A nanobody against a Methylobacter methyl-accepting transducer domain

The starting design is a nanobody that lies against a mostly helical surface of a methyl-accepting transducer domain-containing protein from Methylobacter. Every binding effect described here is a prediction drawn from modeled structures, with nothing measured.

Target: MNELKAIAAINEEIKSIVYAAENISLTATNAMLVARQAGINAVGFSVVARELRMFSEKMAAAMQELAKLIYRQVVVTASKRHRARSVVLLARTGACGELAQARIAPAYVRSQADVDEMERLIAGMLRELQITMRRTAKQCATGLVIARSAGIEAAHGGAMTPVLRQIAQGVEDVVGNIAERVRKLESRLTEAGL

Starting nanobody: QVQLQESGGGLVQAGGSLRLSCAASGNISGIVLSGWYRQAPGKEREFVASIDSGGITEYADSVKGRFTISRDNAKNTVYLQMNSLKPEDTAVYYCAVVRIDRGRGIMPNMYWGQGTQVTVSS

Predicted starting complex, target first:
Amino acid sequence: MNELKAIAAINEEIKSIVYAAENISLTATNAMLVARQAGINAVGFSVVARELRMFSEKMAAAMQELAKLIYRQVVVTASKRHRARSVVLLARTGACGELAQARIAPAYVRSQADVDEMERLIAGMLRELQITMRRTAKQCATGLVIARSAGIEAAHGGAMTPVLRQIAQGVEDVVGNIAERVRKLESRLTEAGL
Amino acid sequence: QVQLQESGGGLVQAGGSLRLSCAASGNISGIVLSGWYRQAPGKEREFVASIDSGGITEYADSVKGRFTISRDNAKNTVYLQMNSLKPEDTAVYYCAVVRIDRGRGIMPNMYWGQGTQVTVSS
């Protein structure tokens, strides 16, 4: 029961991270459109804007991959619990006597083998989740570097420097927030045994 | 939406002065940069002057020392004082502002006035 509540909270956090990342991409695109309208050739900032768009795309893809991994983990975990309950019931039936044990032995062996296989799948999916989270955390660190570079390149925006600086600061704030949310997401996944 | 109303253009003799005004109305919160551009017939629109929300100004080299941009925040109006005017200053002058919308992230938009004619006769 607490696991369903934790998973729902994780999915809402994933959606929030994707939304924030998409807003970074839109902001970077609009900044370059405004610079073009103003006749400003902000080459350094345009490179950073492209990197921010790539960061946004990588974050969205990472979050989509994470959502898929979590969904699979939930499904297999629920199936394992159901099958494990069957193993317990078969064990109770077998304890009733030698005739009952003989009649259920094939089903018991099959069900235990299924549970063992599901446990191996769950362990493998947990390792995959951990790798994805570590890679995502590294992407956030790179995103912070890119966001700070936007502030540096804003200084080369000529008449548009005040606009580009405000955009760069806002993007840095959003990327910092994303990085914090990813750290919290990683913690929540660890606590939930995912 | 930001709406910009320019005024103060006209005909002036070389060496004379004009003062352009640009009054902003509508959704004016979030304006971070205001400025003036000009376009002479057959030429591309070019930057003239800008002033940011902190009062820092920037000028095109061709007008530096002759033109002064200023702002009256109470009236939401930006001024361009043009002194020592030359025939090459003849152009349509456009007011422009950049507004940042903070509701859905940080969305910059640029808004333009309709322009005011400045003609400098020799």
């Amino acid at each position: 029961m607490n696991e369903l509540k934790a998973i729902a909270a994780i999915n809402e956090e994933i959606k929030s991270i994707v939304y924030a990342a998409e807003n970074i991409s839109l902001t970077a695109t609009n900044a370059m459109l405004v610079a073009r309208q103003a006749g400003i050739n902000a080459v350094g900032f345009s490179v950073v804007a492209r990197e921010l768009r790539m960061f946004s795309e990588k974050m969205a893809a990472a979050m989509q991959e994470l959502a898929k991994l979590i969904y699979r983990q939930v499904v297999v975990t629920a199936s394992k619990r159901h099958r494990a309950r069957s193993v317990v019931l078969l064990a109770r039936t077998g304890a009733c006597g030698e005739l009952a044990q003989a009649r259920i032995a094939p089903a018991y062996v099959r069900s235990q083998a299924d549970v063992d296989e599901m446990e191996r799948l769950i362990a493998g999916m947990l390792r995959e989740l951990q790798i994805t989270m570590r890679r995502t955390a590294k992407q956030c660190a790179t995103g912070l570097v890119i966001a700070r570079s936007a502030g540096i390149e804003a200084a080369h925006g000529g008449a548009m420097t005040p606009v580009l600086r405000q955009i760069a600061q806002g993007v840095e704030d959003v990327v910092g927030n994303i990085a914090e949310r990813v750290r919290k997401l990683e913690s929540r996944l660890t606590e939930a045994g995912l | 939406q930001v709406q910009l109303q320019e005024s103060g253009g006209g005909l002036v003799q070389a060496g004379g002065s004009l003062r352009l005004s640009c009054a902003a109305s509508g959704n004016i919160s979030g304006i971070v940069l205001s400025g003036w551009y000009r376009q002479a017939p057959g030429k591309e629109r070019e930057f003239v002057a800008s002033i940011d929300s902190g009062g820092i100004t920037e000028y095109a080299d061709s007008v530096k020392g002759r033109f002064t941009i200023s702002r009256d925040n109470a009236k939401n109006t930006v001024y361009l004082q043009m002194n020592s005017l030359k025939p090459e200053d003849t152009a349509v002058y456009y007011c422009a502002v950049v507004r940042i919308d903070r509701g859905r992230g940080i969305m910059p938009n640029m808004y333009w006035g309709q322009g005011t004619q400045v003609t400098v006769s020799s």

Numbering runs sequentially along each chain, without an antibody scheme. CDR3 bridges the target's helical stretches Tyr19 to Ala38 and Met160 to Gly170. CDR1 and CDR2 meet the second stretch, while the nanobody's framework Tyr37 and Phe47 rest on target Ala38 and Ala159. Below, mutated residues are the nanobody's and their partners are the target's. The parent sequence is the best design so far.

The first mutant combines Leu33 to Val, Gly105 to Pro and Pro108 to Ala. Leu33 sits against Met160 and Val163, Gly105 grazes Asn23, and Pro108 contacts Asn30, Ala31, Val34 and Ile167. This variant shows improved predicted binding and becomes the parent sequence. Val33 makes only light contact, Pro105 rests on Asn23 and Leu26, and Ala108 forms a backbone hydrogen bond to Asn30. Proline may stiffen the loop at 105, and removing it at 108 frees a backbone NH, but the contributions cannot be separated.

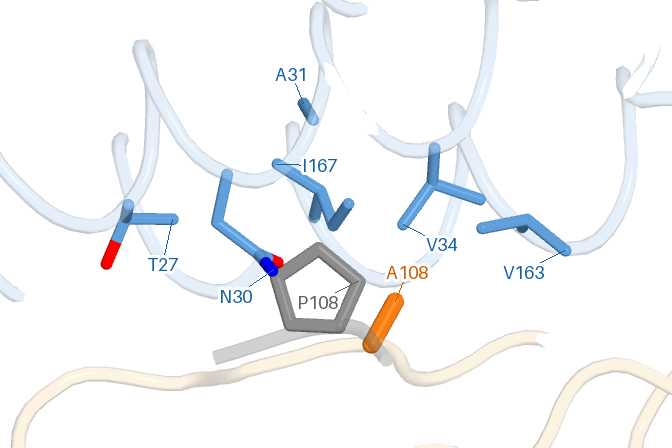
Pro108 to Ala near target Asn30, Val34 and Ile167, with the old side chain gray, the new one orange and target residues blue. These views use one predicted model apiece and draw its polar contacts as dashes; the description keeps to bonds found in a majority of the models.

Met107 to Leu changes a residue lying against Asn30. The sequence containing it is predicted to bind far more loosely. No reliable pose emerges; branched leucine may fit this version of the loop less easily than flexible methionine.

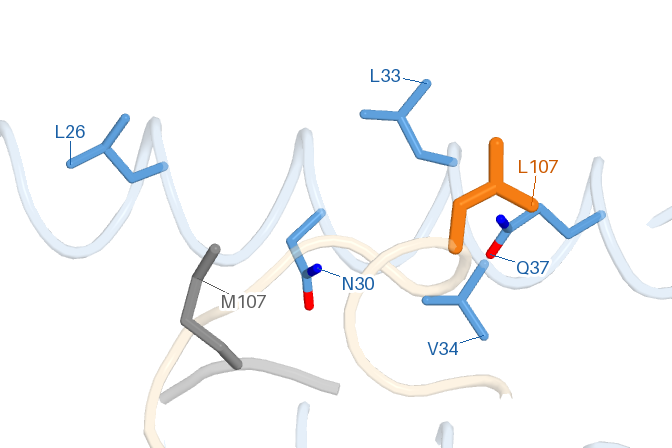
Met107 to Leu, overlaid on the earlier pose, near target Leu26, Asn30 and Val34.

Val98 to Phe comes with Met107 to Gln. Val98 nestles against Val34, Met160 and Val163, and Met107 against Asn30. What the pair does to predicted binding is reduce it sharply. The model finds no dependable pose, perhaps because the ring crowds a valine-sized space, though glutamine could also be responsible.

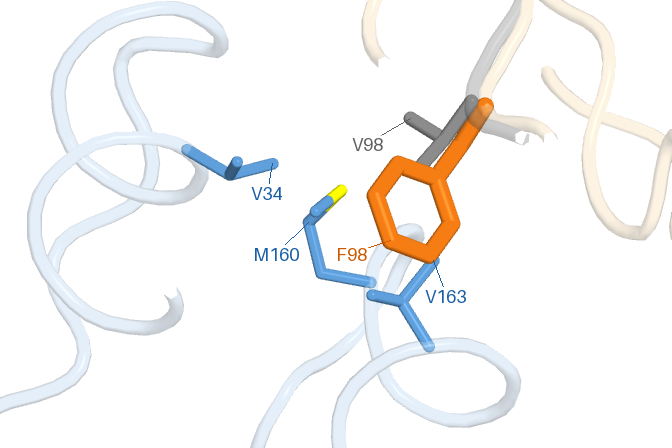
Val98 to Phe, overlaid on the earlier pose, near target Val34, Met160 and Val163.

Asp52 to Asn removes the charge from a CDR2 residue touching Pro162. Basically, this pushes predicted binding steeply downward. The pose shifts, Asn52 finds no steady partner, and Val98 leaves Met160. Contact with a proline does not explain why the charge would matter.

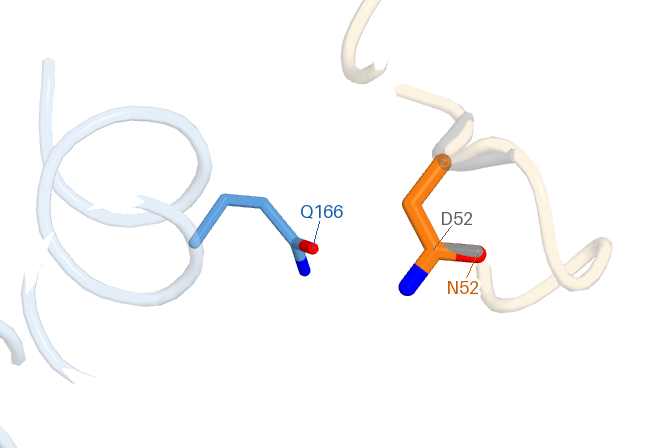
Asp52 to Asn near target Gln166, with the old binder overlaid on the new pose.

Next come Val33 to Tyr, Ile100 to Val and Arg102 to Tyr, at positions that lightly touch Ala159, Val163 and Gln166 between them. Set against the parent sequence, this variant is a much weaker predicted binder. It has no credible pose, so crowding by the tyrosines is only a guess.

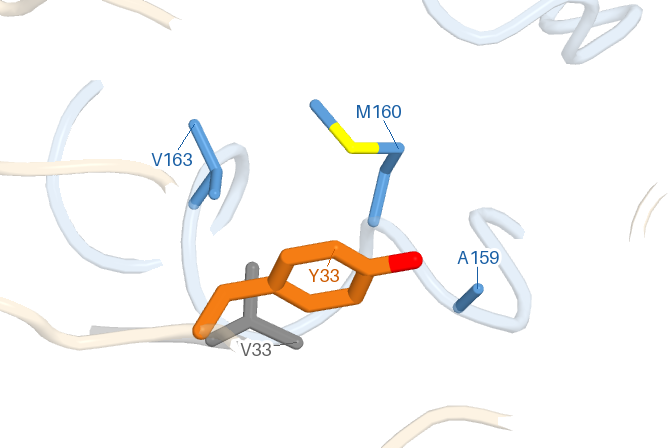
Val33 to Tyr, overlaid on the earlier pose, near target Ala159, Met160 and Val163.

Asn109 to Asp adds a charge where CDR3 just brushes Val34. The variant shows improved binding in the model and is carried forward. Asp109 remains peripheral, while Ile100 settles onto Val163 and Gln166 and Ala108 eases off Val34. The benefit may come indirectly through loop shape.

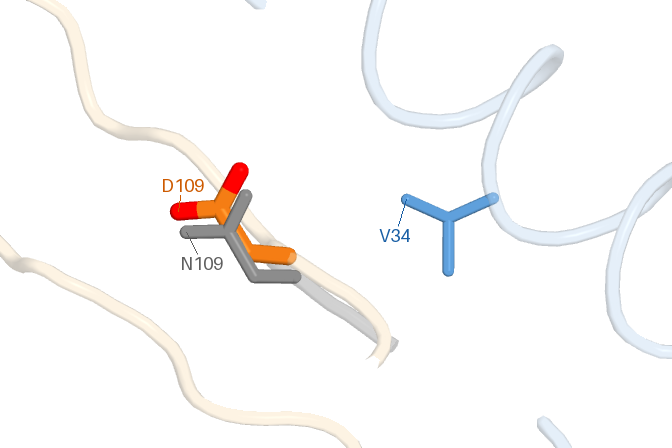
Asn109 to Asp beside target Val34.

Another mutant joins Arg102 to Tyr, Ile106 to Phe and Ala108 to Ile. Arg102 skims Gln166, Gly170 and Asp173, Ile106 covers Gly170, and the backbones of 106 and 108 hydrogen-bond to Thr27 and Asn30. This sequence is expected to bind far more loosely. No pose is trustworthy; extra bulk may keep the loop from approaching the helices.

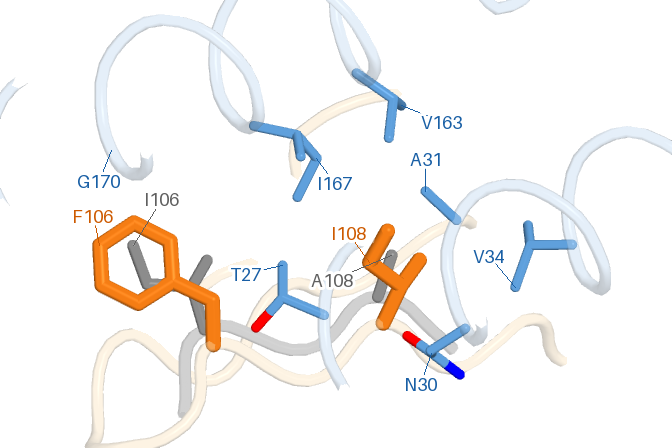
Ala108 to Ile and Ile106 to Phe near target Thr27, Asn30, Ile167 and Gly170.

Val32 to Ala accompanies the reversions Val33 to Leu and Pro105 to Gly. Both valines contact Pro162 and Val163, Val32 also reaches Gln166, and Pro105 lies on Asn23 and Leu26. Their combined effect on predicted binding is to reduce it. Leu33 reaches Met160, but Ala32 and Gly105 only graze the target, suggesting that the lost packing outweighs the gains.

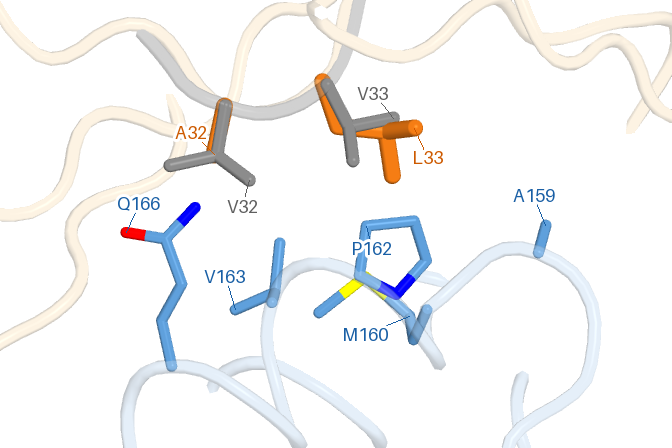
Val33 to Leu and Val32 to Ala near target Met160, Pro162, Val163 and Gln166.

Val33 to Leu is then paired with Met107 to Gly, altering contacts with Pro162, Val163 and Asn30. This pushes computed binding far downward. Gly107 scarcely reaches Asn30, and both Leu33 and Val32 lack packing against Pro162. Glycine may also loosen the loop.

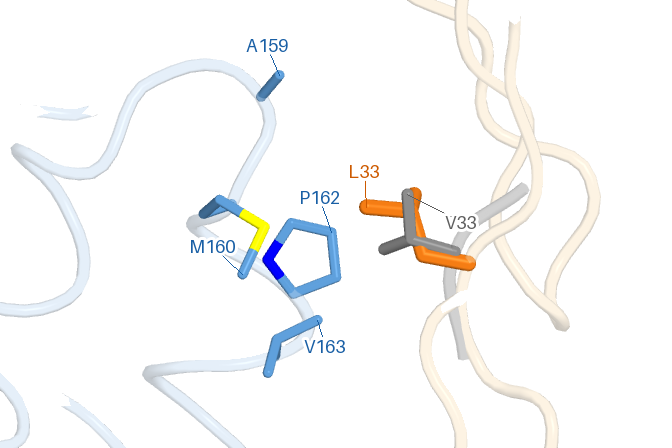
Val33 to Leu near target Met160, Pro162 and Val163.

Asp52 to Glu, Arg104 to Asn and Met110 to Tyr come together. Asp52 meets Pro162, Arg104 brushes Tyr19 and Asn23, and Met110 lies on Gln37 and Ala38. Against the parent sequence, this is a much weaker binder in the model. Without a settled pose, the cause is unclear.

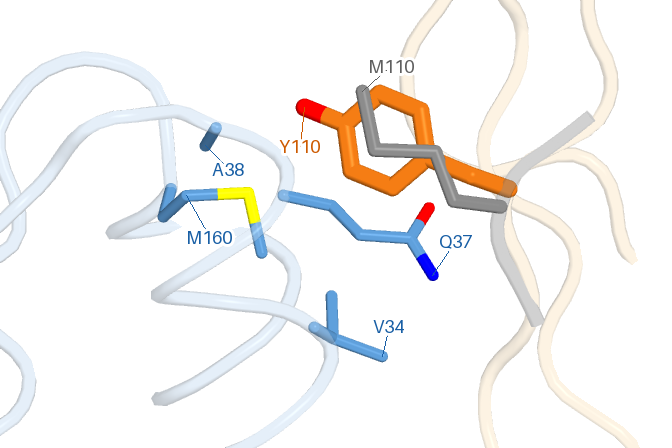
Met110 to Tyr near target Val34, Gln37 and Ala38.

Met107 to Leu returns alongside Asp109 to Tyr, with Met107 on Asn30 and Asp109 at the edge of Val34. The variant shows improved predicted binding and becomes the parent sequence. Leu107 keeps the Asn30 contact, Tyr109 remains peripheral, Ala108 regains Val34, and Val98 loses Met160. Leucine fared badly with Asn109, so its effect seems to depend on nearby loop residues.

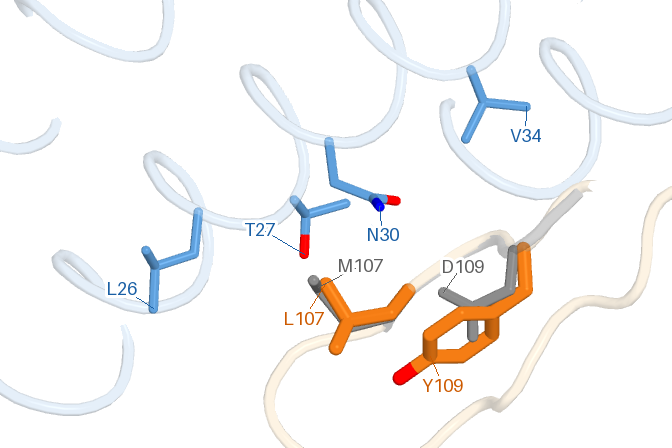
Met107 to Leu and Asp109 to Tyr near target Leu26, Asn30 and Val34.

The next mutant has Ile100 to Leu, Arg104 to Gly and Ile106 to Phe. Ile100 contacts Val163 and Gln166, the Arg104 backbone hydrogen-bonds to Tyr19, and Ile106 spans Thr27 and Gly170. This sequence is predicted to bind much more loosely. Phe106 keeps those contacts, but Leu100 trades Val163 for Ile167, the Tyr19 bond disappears, and Val98 leaves Val34. These losses may unseat the loop despite a new Arg102 bond to Gln166.

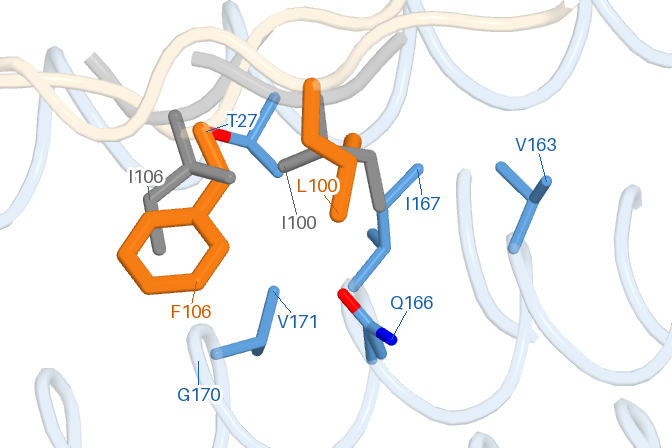
Ile106 to Phe and Ile100 to Leu near target Thr27, Val163, Gln166 and Gly170.

Pro105 to Arg, Ile106 to Leu and Ala108 to Gln alter the stretch touching Asn23, Leu26, Thr27, Asn30, Val34 and Gly170. What they do to expected binding is cut it severely. No convincing pose forms, possibly because long polar side chains suit these close contacts poorly.

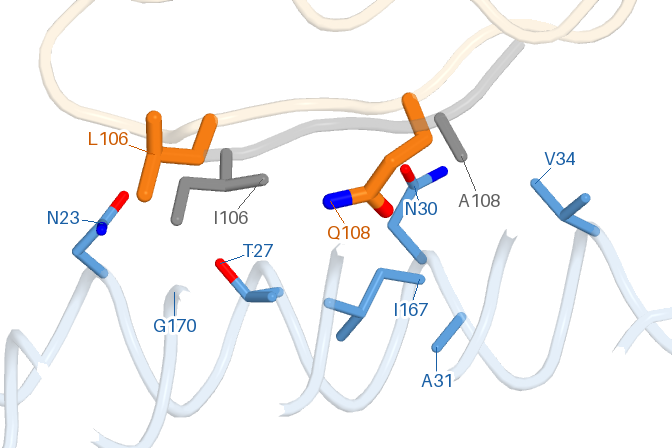
Ala108 to Gln and Ile106 to Leu near target Thr27, Asn30, Val34 and Gly170.

Ile106 to Leu is then tested alone, at the contact with Thr27 and Gly170. Basically, it moves predicted binding nowhere, and the parent sequence stays. Leu106 keeps the backbone bond to Thr27 and exchanges Gly170 for Ile167. This tolerance points to Arg105 or Gln108 as the previous mutant's problem.

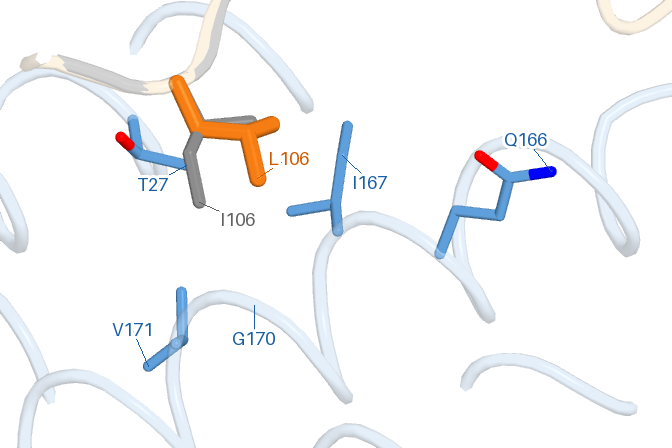
Ile106 to Leu near target Thr27, Ile167 and Gly170.

Ser50 to Asn lengthens a CDR2 residue that grazes Ala159. The variant is a roughly equivalent predicted binder and is not kept. Asn50 hydrogen-bonds to the Ala159 backbone, but the nanobody's Tyr37 loses its bond to Ala38, so gains and losses may cancel.

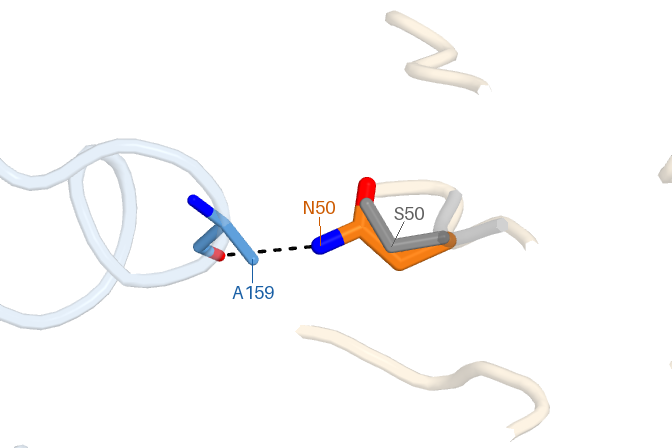
Ser50 to Asn beside target Ala159.

Pro105 to Leu comes with the reversions Leu107 to Met and Ala108 to Pro, replacing residues on Asn23, Leu26, Asn30 and Val34. This variant shows greatly reduced predicted binding. Met107 and Pro108 touch more of the target, yet Leu105 loses Leu26 and Pro108 cannot donate the backbone bond to Asn30. Loop geometry may matter more than added contact.

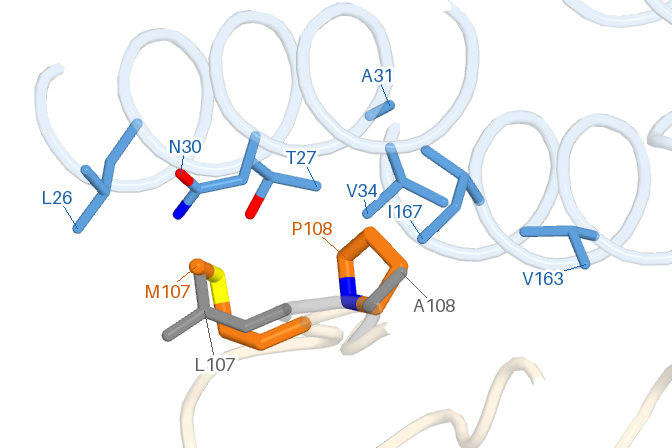
Ala108 to Pro and Leu107 to Met near target Leu26, Asn30, Val34 and Ile167.

The best design differs from the start by Val33, Pro105, Leu107, Ala108 and Tyr109. It is predicted to bind far better, with a confidently modeled interface.

Final nanobody: QVQLQESGGGLVQAGGSLRLSCAASGNISGIVVSGWYRQAPGKEREFVASIDSGGITEYADSVKGRFTISRDNAKNTVYLQMNSLKPEDTAVYYCAVVRIDRGRPILAYMYWGQGTQVTVSS

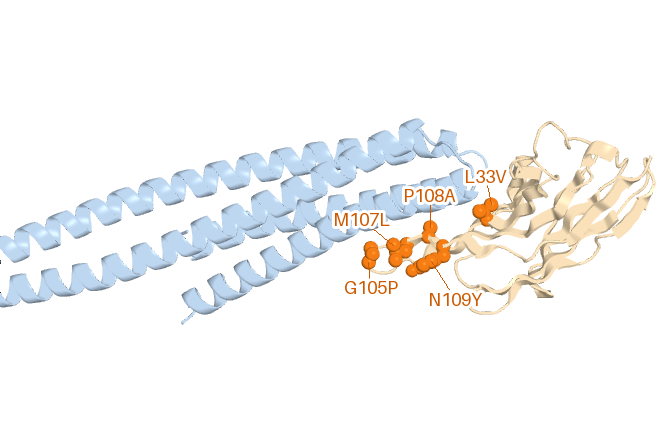
The final complex, with the target pale blue, the nanobody pale orange and side chains changed from the start as orange spheres.

The predictions favor a CDR3 held close to the target by backbone hydrogen bonds from 104, 106 and 108 to target Tyr19, Thr27 and Asn30. They favor proline at 105, isoleucine or leucine at 106, alanine at 108, and Leu107 paired with Tyr109. Compact aliphatic residues at nanobody positions 32, 33, 98 and 100 suit the patch around target Val34, Pro162, Val163 and Gln166. The nanobody's Tyr37, Phe47, Asp52 and Met110 complete the interface, with Asp52 sensitive even to asparagine. The predictions disfavor combinations that add bulk at 98 or 108, put aromatics at 33, 102 or 106, or place glycine at 104, 105 or 107, though none of those changes was tested alone.